Scientist: The target is a hemerythrin-like domain-containing protein from Zoogloea: MSNIPEWRAELATGSAEIDSQHRHLLELARKVVDSFDTAGCDRETFHWHLNELAVLADEHFATEEALLSAHGDPLLSKHRAEHDQYREQITGLLMAAMRGKLDRAGLCQVLHDWTTHHLLETDMGSRQYLVEHHAP

The starting minibinder has 71 residues: QKKTIKELKAEVEEDFKELMDMFSKAIKRAKGKGDKKRIAKKFRVTMRLIKKYMKRKLARIIEEEEEEEEQ

Here is the predicted structure of the unmutated complex.
Amino acid sequence: MSNIPEWRAELATGSAEIDSQHRHLLELARKVVDSFDTAGCDRETFHWHLNELAVLADEHFATEEALLSAHGDPLLSKHRAEHDQYREQITGLLMAAMRGKLDRAGLCQVLHDWTTHHLLETDMGSRQYLVEHHAP
Amino acid sequence: QKKTIKELKAEVEEDFKELMDMFSKAIKRAKGKGDKKRIAKKFRVTMRLIKKYMKRKLARIIEEEEEEEEQ
């Protein structure tokens, strides 16, 4: 069993688009770990799934940054810097995988830290801001 | 770990070759224009991510060399 968090209603941010992307990211991260285990001799399938995760993550970070910007979130600059670090980490995993230099422990640690820290850090500012400025 | 610009270049060239092979095979197996367009979009995003990754690794190499010179 991977250590990737499962989607739960408590992770909702107030944006259906962001929530849908978080759900897809979690599902794809689990698929990447599973394909590493199941397709141990089929590197092409694993590489393709990892590439899909990198592309989805990049798209998601851009969507979040646009949403935070539109709502005037004062921590946008910090979130962009954190997103860039995550982009680098997932791209590094892809590059290591292409060389056959990626092991399961390294993959799972990065993906677990990435999904866990991203959900906790990115969403708190947006949720709090929306409640404080839009509550009836 | 200290890494020279020459070592970074060689590492990236090898990684790029493997990625190009993966995308070339995907395009050859594609089942229509829509599928090819989807694959091409993934390629463009992947290349942008790699370019940014390279810039950051280069910046760290330069920073590490400056720190060593100051010690």
């Amino acid at each position: 069993m991977s250590n990737i968090p499962e989607w739960r209603a408590e992770l909702a941010t107030g944006s259906a688009e962001i929530d849908s992307q978080h759900r897809h990211l979690l599902e794809l991260a689990r698929k990447v770990v599973d394909s590493f285990d199941t397709a141990g001799c089929d590197r092409e399938t694993f590489h393709w799934h990892l590439n899909e995760l990198a592309v989805l993550a990049d798209e998601h970070f851009a969507t979040e940054e646009a949403l935070l910007s539109a709502h005037g979130d004062p921590l946008l600059s910090k979130h962009r810097a954190e997103h860039d670090q995550y982009r680098e980490q997932i791209t590094g995993l892809l590059m290591a995988a292409m060389r056959g230099k990626l092991d399961r422990a390294g993959l799972c640690q990065v993906l677990h830290d990435w999904t866990t820290h991203h959900l906790l850090e990115t969403d708190m500012g947006s949720r709090q801001y929306l409640v404080e400025h839009h509550a009836p | 770990q200290k890494k020279t610009i020459k070592e970074l270049k060689a590492e990236v060239e090898e990684d790029f070759k493997e990625l190009m092979d993966m995308f070339s095979k995907a395009i050859k197996r594609a089942k229509g224009k829509g599928d090819k367009k989807r694959i091409a979009k993934k390629f463009r995003v992947t290349m942008r991510l790699i370019k940014k990754y390279m810039k950051r690794k280069l910046a760290r190499i330069i920073e590490e060399e400056e720190e060593e010179e100051e010690q």

Where do they meet?

Colleague: Two binder helices lie across a helical face of the target. The first covers target W48, N51 and M98, while the second runs from W48 past V55 to T91 and M95. Salt bridges line the edges. All structures and binding effects here are computational estimates, which only experiments could confirm.

Scientist: What does K52R+Y53F do in the binder's second helix?

Colleague: The calculation has no clear preference, so the parent sequence stays. Arginine keeps lysine's salt bridge to target D84, and phenylalanine covers target E88, T91, G92 and M95 as tyrosine does. The hydroxyl appears dispensable.

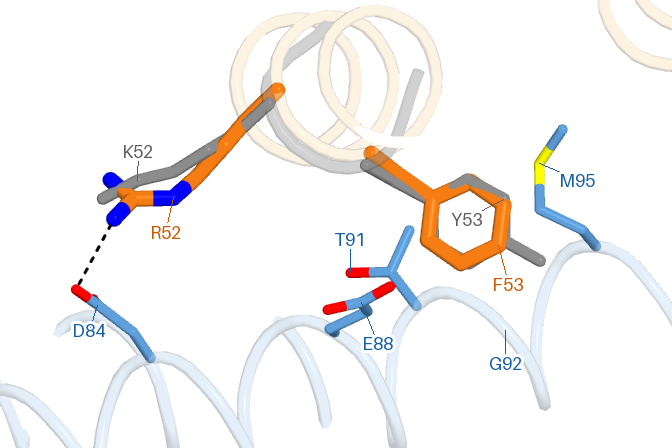
K52R+Y53F near target D84, E88, T91 and M95, with old side chains gray, new ones orange and target residues blue. Each close-up shows one of several predicted models, with close polar atoms joined by dashes; some don't hold up in repeat predictions, and the text doesn't count them.

Scientist: How about K42M?

Colleague: It is favored by the calculation and becomes the parent sequence. This second-helix lysine rests against target W48 and V55 and pairs with E52. Methionine gives up the salt bridge but touches all of these plus target N51, suggesting that nonpolar packing is worth more here than charge.

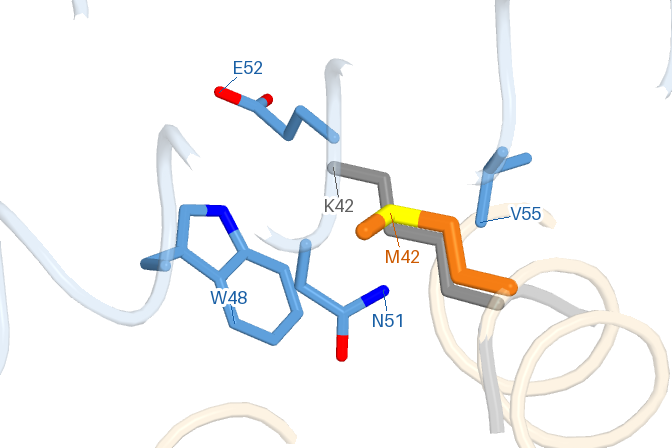
K42M beside target W48, N51, E52 and V55.

Scientist: And A26M+V45H+R48H?

Colleague: That variant is strongly disfavored. Binder position 26 trades target W48 for a glancing contact with E44. Binder H45 still reaches target V55 but not D58, and H48 loses the D58 salt bridge. Binder M22 also leaves target W48 and N51. No single replacement can be blamed.

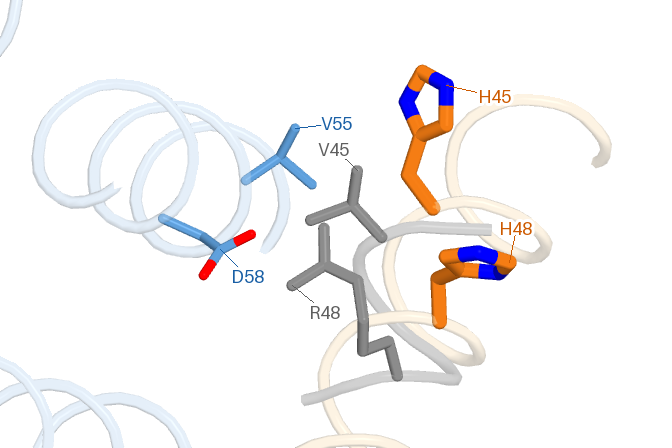
V45H+R48H near target V55 and D58.

Scientist: What happens with L49K?

Colleague: The calculation disfavors it heavily. Leucine sits midway along the second helix's contact strip, against target A54, D58 and R87. Lysine cannot be placed reliably, so its contacts are unknown. One plausible cost is partly burying a charge near target R87.

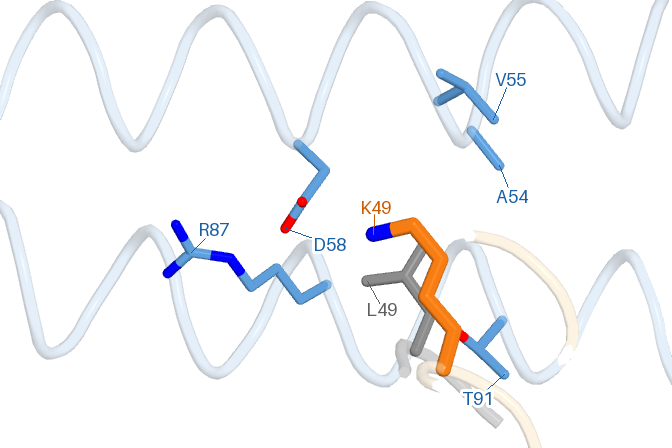
L49K with target A54, D58 and R87.

Scientist: How does I39F+T46M fare?

Colleague: It is disfavored. Either residue at binder position 39 touches target W48. Binder M46 spreads over target N51, A54, V55 and L94 but forfeits threonine's hydrogen bond to N51. The first helix also loses contacts with target E44, N51 and R99, so the added bulk may disturb the overall fit.

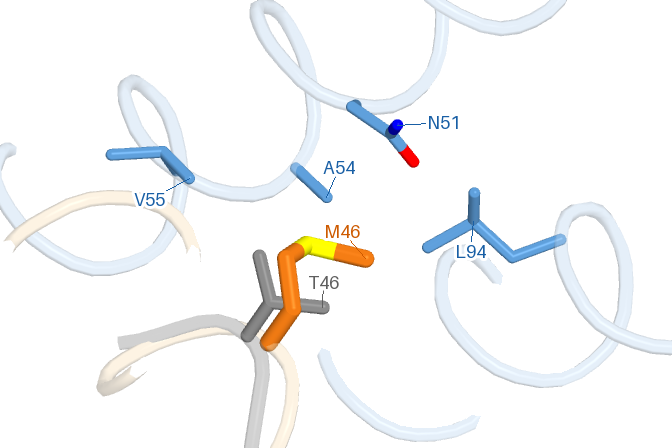
T46M among target N51, A54, V55 and L94.

Scientist: What about Y53L+R60K?

Colleague: It comes out about level, leaving the parent sequence unchanged. Leucine retains target E88 and T91 but falls short of G92 and M95, and lysine drops arginine's salt bridge to E88. This end of the interface seems forgiving.

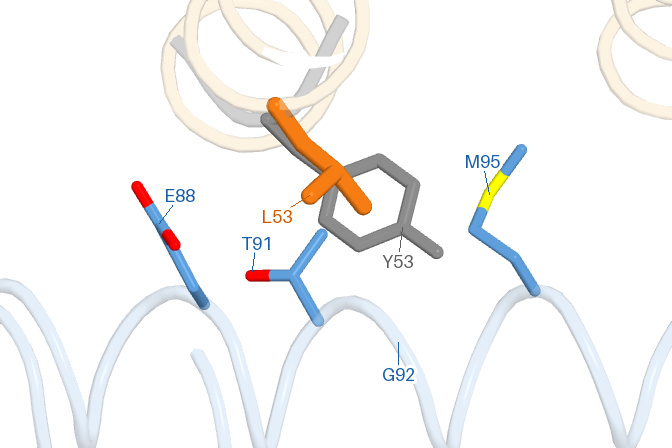
Y53L facing target E88, T91, G92 and M95.

Scientist: And M22Y, in the first helix?

Colleague: This is strongly disfavored by the calculation. Methionine nestles among target H47, W48, N51 and M98. Tyrosine keeps only the H47 packing, adding a hydrogen bond to the W48 backbone. Binder K25 and R38 also lose contacts with target E44 and E52, respectively. The rigid ring probably follows this surface less well than a flexible chain.

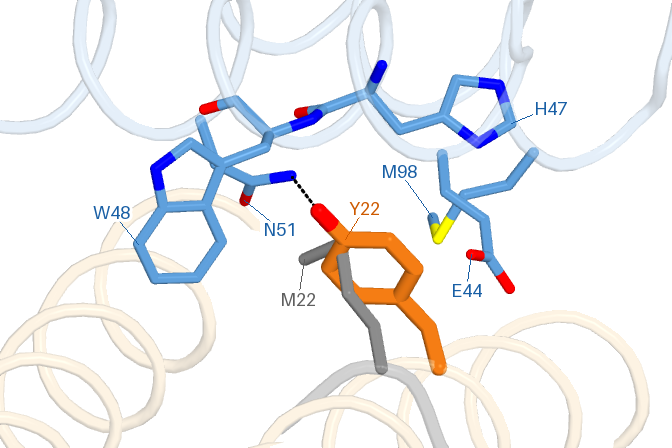
M22Y beside target H47, W48, N51 and M98.

Scientist: What comes of L19V+K41R+I50M?

Colleague: The calculation favors it, and all three replacements enter the parent sequence. Each keeps its partner: valine against target M98, arginine paired with target E59, methionine against target M95. Elsewhere, binder F23 gains contact with target N51 while binder M42 loses it. The contacts do not clearly explain the gain or single out a replacement.

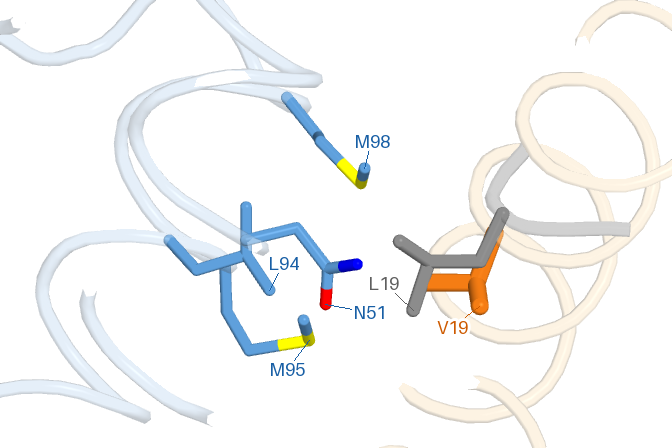
L19V near target L94, M95 and M98.

Scientist: How does A26R compare?

Colleague: It is neither favored nor disfavored, so alanine stays. Arginine preserves the contact with target W48, adding a salt bridge to E44 and a hydrogen bond to N51. However, binder M22 loses target H47 and W48, and binder E18 loses target M98. The gains and losses may cancel.

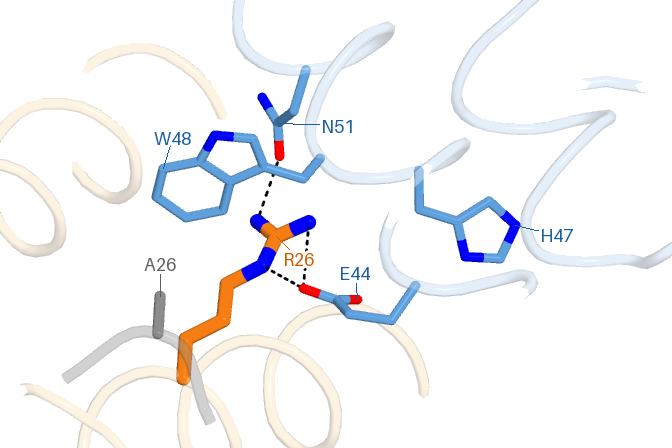
A26R with target E44, W48 and N51.

Scientist: What about E18Q+M22Q?

Colleague: The calculation rates it about the same, and it is not carried forward. Binder Q18 stays against target M98 and adds a hydrogen bond to its backbone. Binder Q22 gives up target H47 and M98 but keeps W48 and hydrogen-bonds to N51. Polar contacts may make up for lost packing.

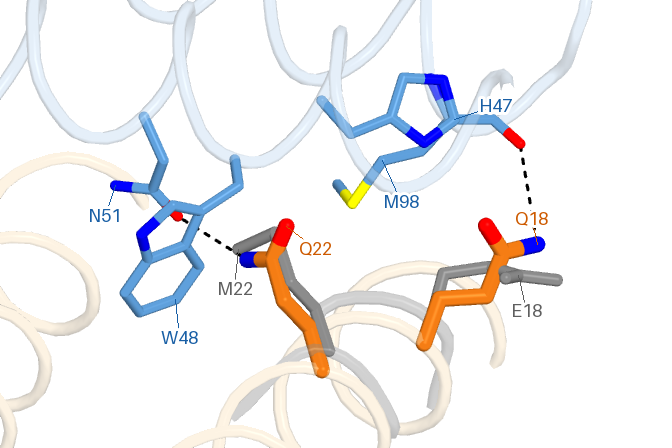
E18Q+M22Q beside target H47, W48, N51 and M98.

Scientist: And R60H?

Colleague: It makes little difference, and the parent sequence stands. Histidine finds no lasting partner where arginine pairs with target E88. That peripheral salt bridge seems to contribute little, as is common for charges exposed to water.

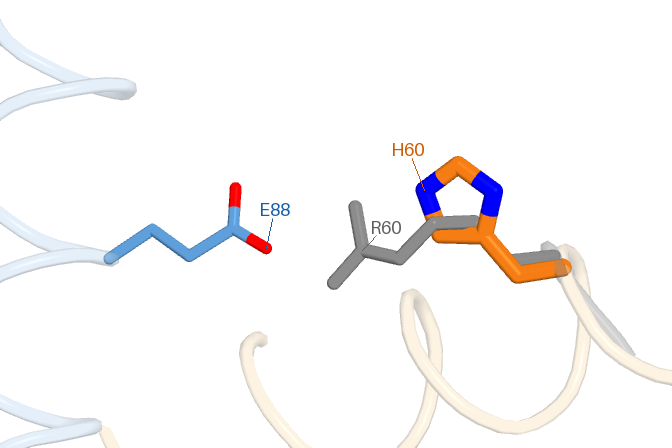
R60H near target E88.

Scientist: What does M22L+A26G do?

Colleague: It is disfavored by the calculation. Leucine touches the same target residues as methionine, while glycine only grazes target W48. Removing alanine's methyl group may cost both packing and helix stability, though leucine's branched shape could also matter.

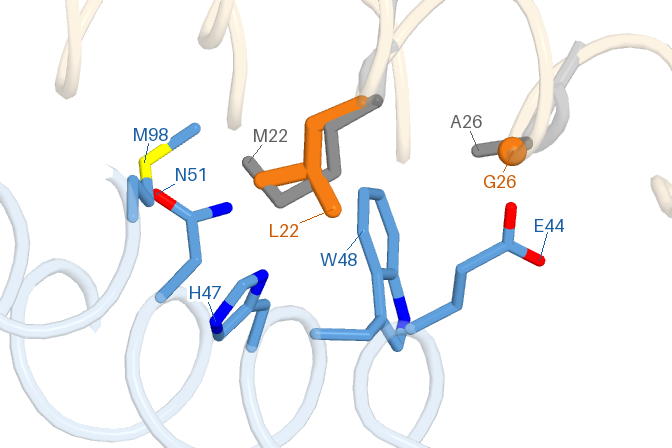
M22L+A26G facing target H47, W48, N51 and M98.

Scientist: How about D15S+E64R?

Colleague: This variant is favored and becomes the parent sequence. In the first helix, serine exchanges aspartate's salt bridge to target R99 for a hydrogen bond, stays against M95 and also bonds to the M95 backbone. Binder E11 and E14 now lean on target R99, and binder V12 on target M95, so the smaller residue may let the helix settle closer. Binder position 64 has no stable target contact before or after, but its charge reversal could still contribute.

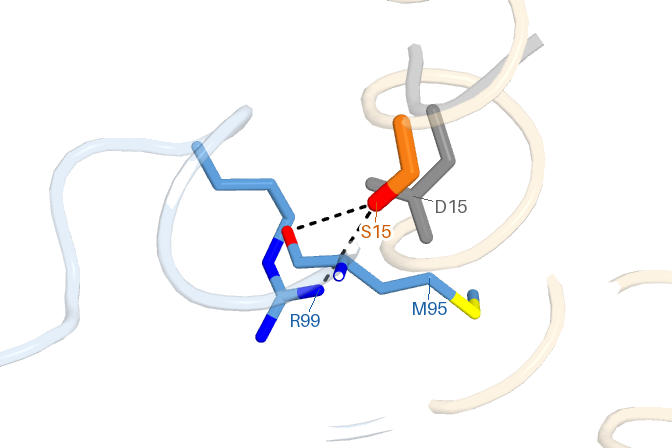
D15S beside target M95 and R99.

Scientist: What happens with A26Y+I39V+T46D?

Colleague: The calculation disfavors it by a wide margin. Binder Y26 moves to target E44 and H47, and binder V39 only brushes E44, so both leave target W48, as does binder M22. Binder D46 hydrogen-bonds to target H47 as well as N51, but brings a charge beside target L94. Either that charge or the lost W48 packing could be costly.

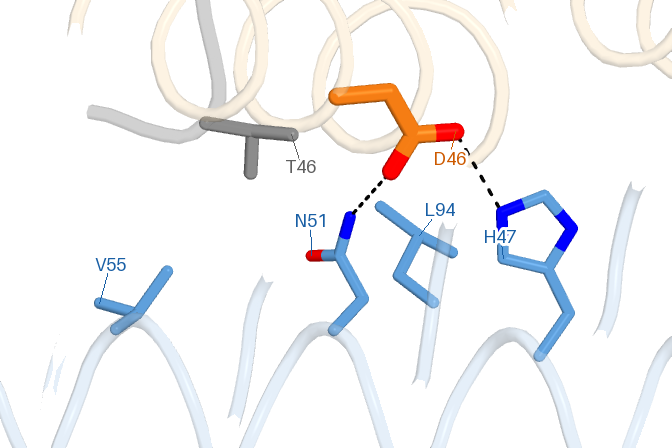
T46D among target H47, N51, V55 and L94.

Scientist: And E18Y+F23L+K25L?

Colleague: It is disfavored. Tyrosine keeps target M98 and adds a hydrogen bond to H47. However, binder L23 loses phenylalanine's contacts with target W48 and N51, and binder L25 cannot form lysine's salt bridge to target E44. Binder S15 also loses its hydrogen bonds to the target. Together these losses probably outweigh the new contact.

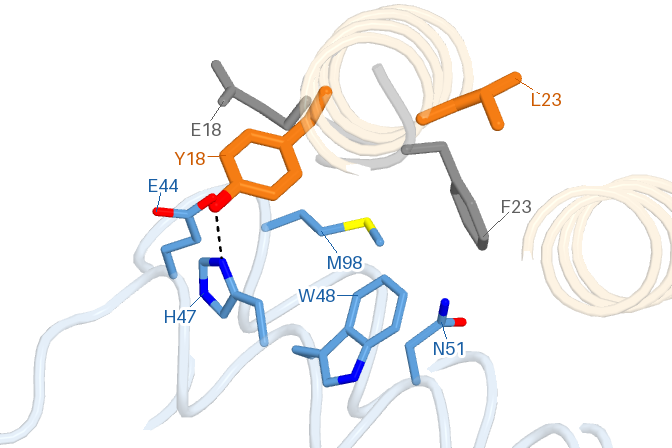
E18Y+F23L near target H47, W48, N51 and M98.

Scientist: How does M22F+R29N+K57Y fare?

Colleague: The calculation disfavors it, so the parent sequence is kept. Phenylalanine retains target H47, W48 and M98 but misses N51, and neighboring binder F23 loses target W48. Binder N29 and Y57 give up salt bridges to target E44 and E88, respectively. The ring's effect cannot be separated from that of the lost charges.

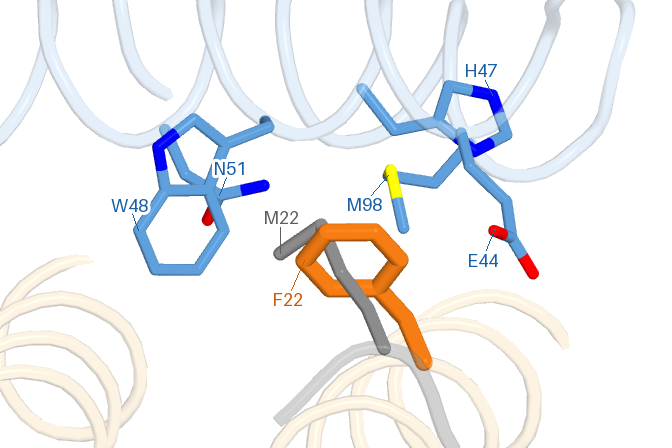
M22F with target H47, W48, N51 and M98.

Scientist: Which design is best overall?

Colleague: The one carrying D15S+L19V+K41R+K42M+I50M+E64R. It is strongly favored over the start, and its interface is predicted with confidence: QKKTIKELKAEVEESFKEVMDMFSKAIKRAKGKGDKKRIARMFRVTMRLMKKYMKRKLARIIEREEEEEEQ

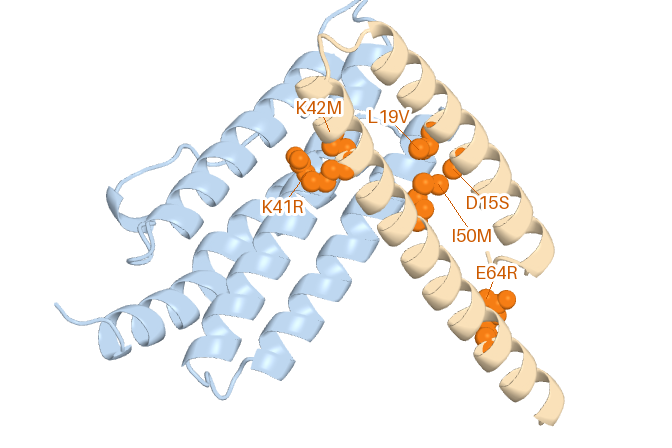
The final complex, with the target pale blue, the binder pale orange and side chains that differ from the start as orange spheres.

Scientist: So what does this target want from a binder?

Colleague: The predictions favor close nonpolar packing around target W48, supplied by binder M22, F23, A26, I39 and M42. Methionine at 42 is the only gain traced to a single replacement. They also favor leucine over lysine at binder position 49, and designs that keep a small, neutral hydrogen-bond partner at 46 for target N51. Near target M95, M98 and R99, binder S15, V19 and M50 belong to favored combinations, though their separate contributions are unknown.

Around the rim, the preferred design sets basic residues against target E44, D58, E59, D84 and E88, with some freedom at binder positions 52, 53 and 60. The predictions argue against aromatic rings at binder position 22, and against combinations that strip packing from target W48 or remove salt bridges to E44 or D58. Extra contacts at one position seem to bring little when neighboring residues lose theirs.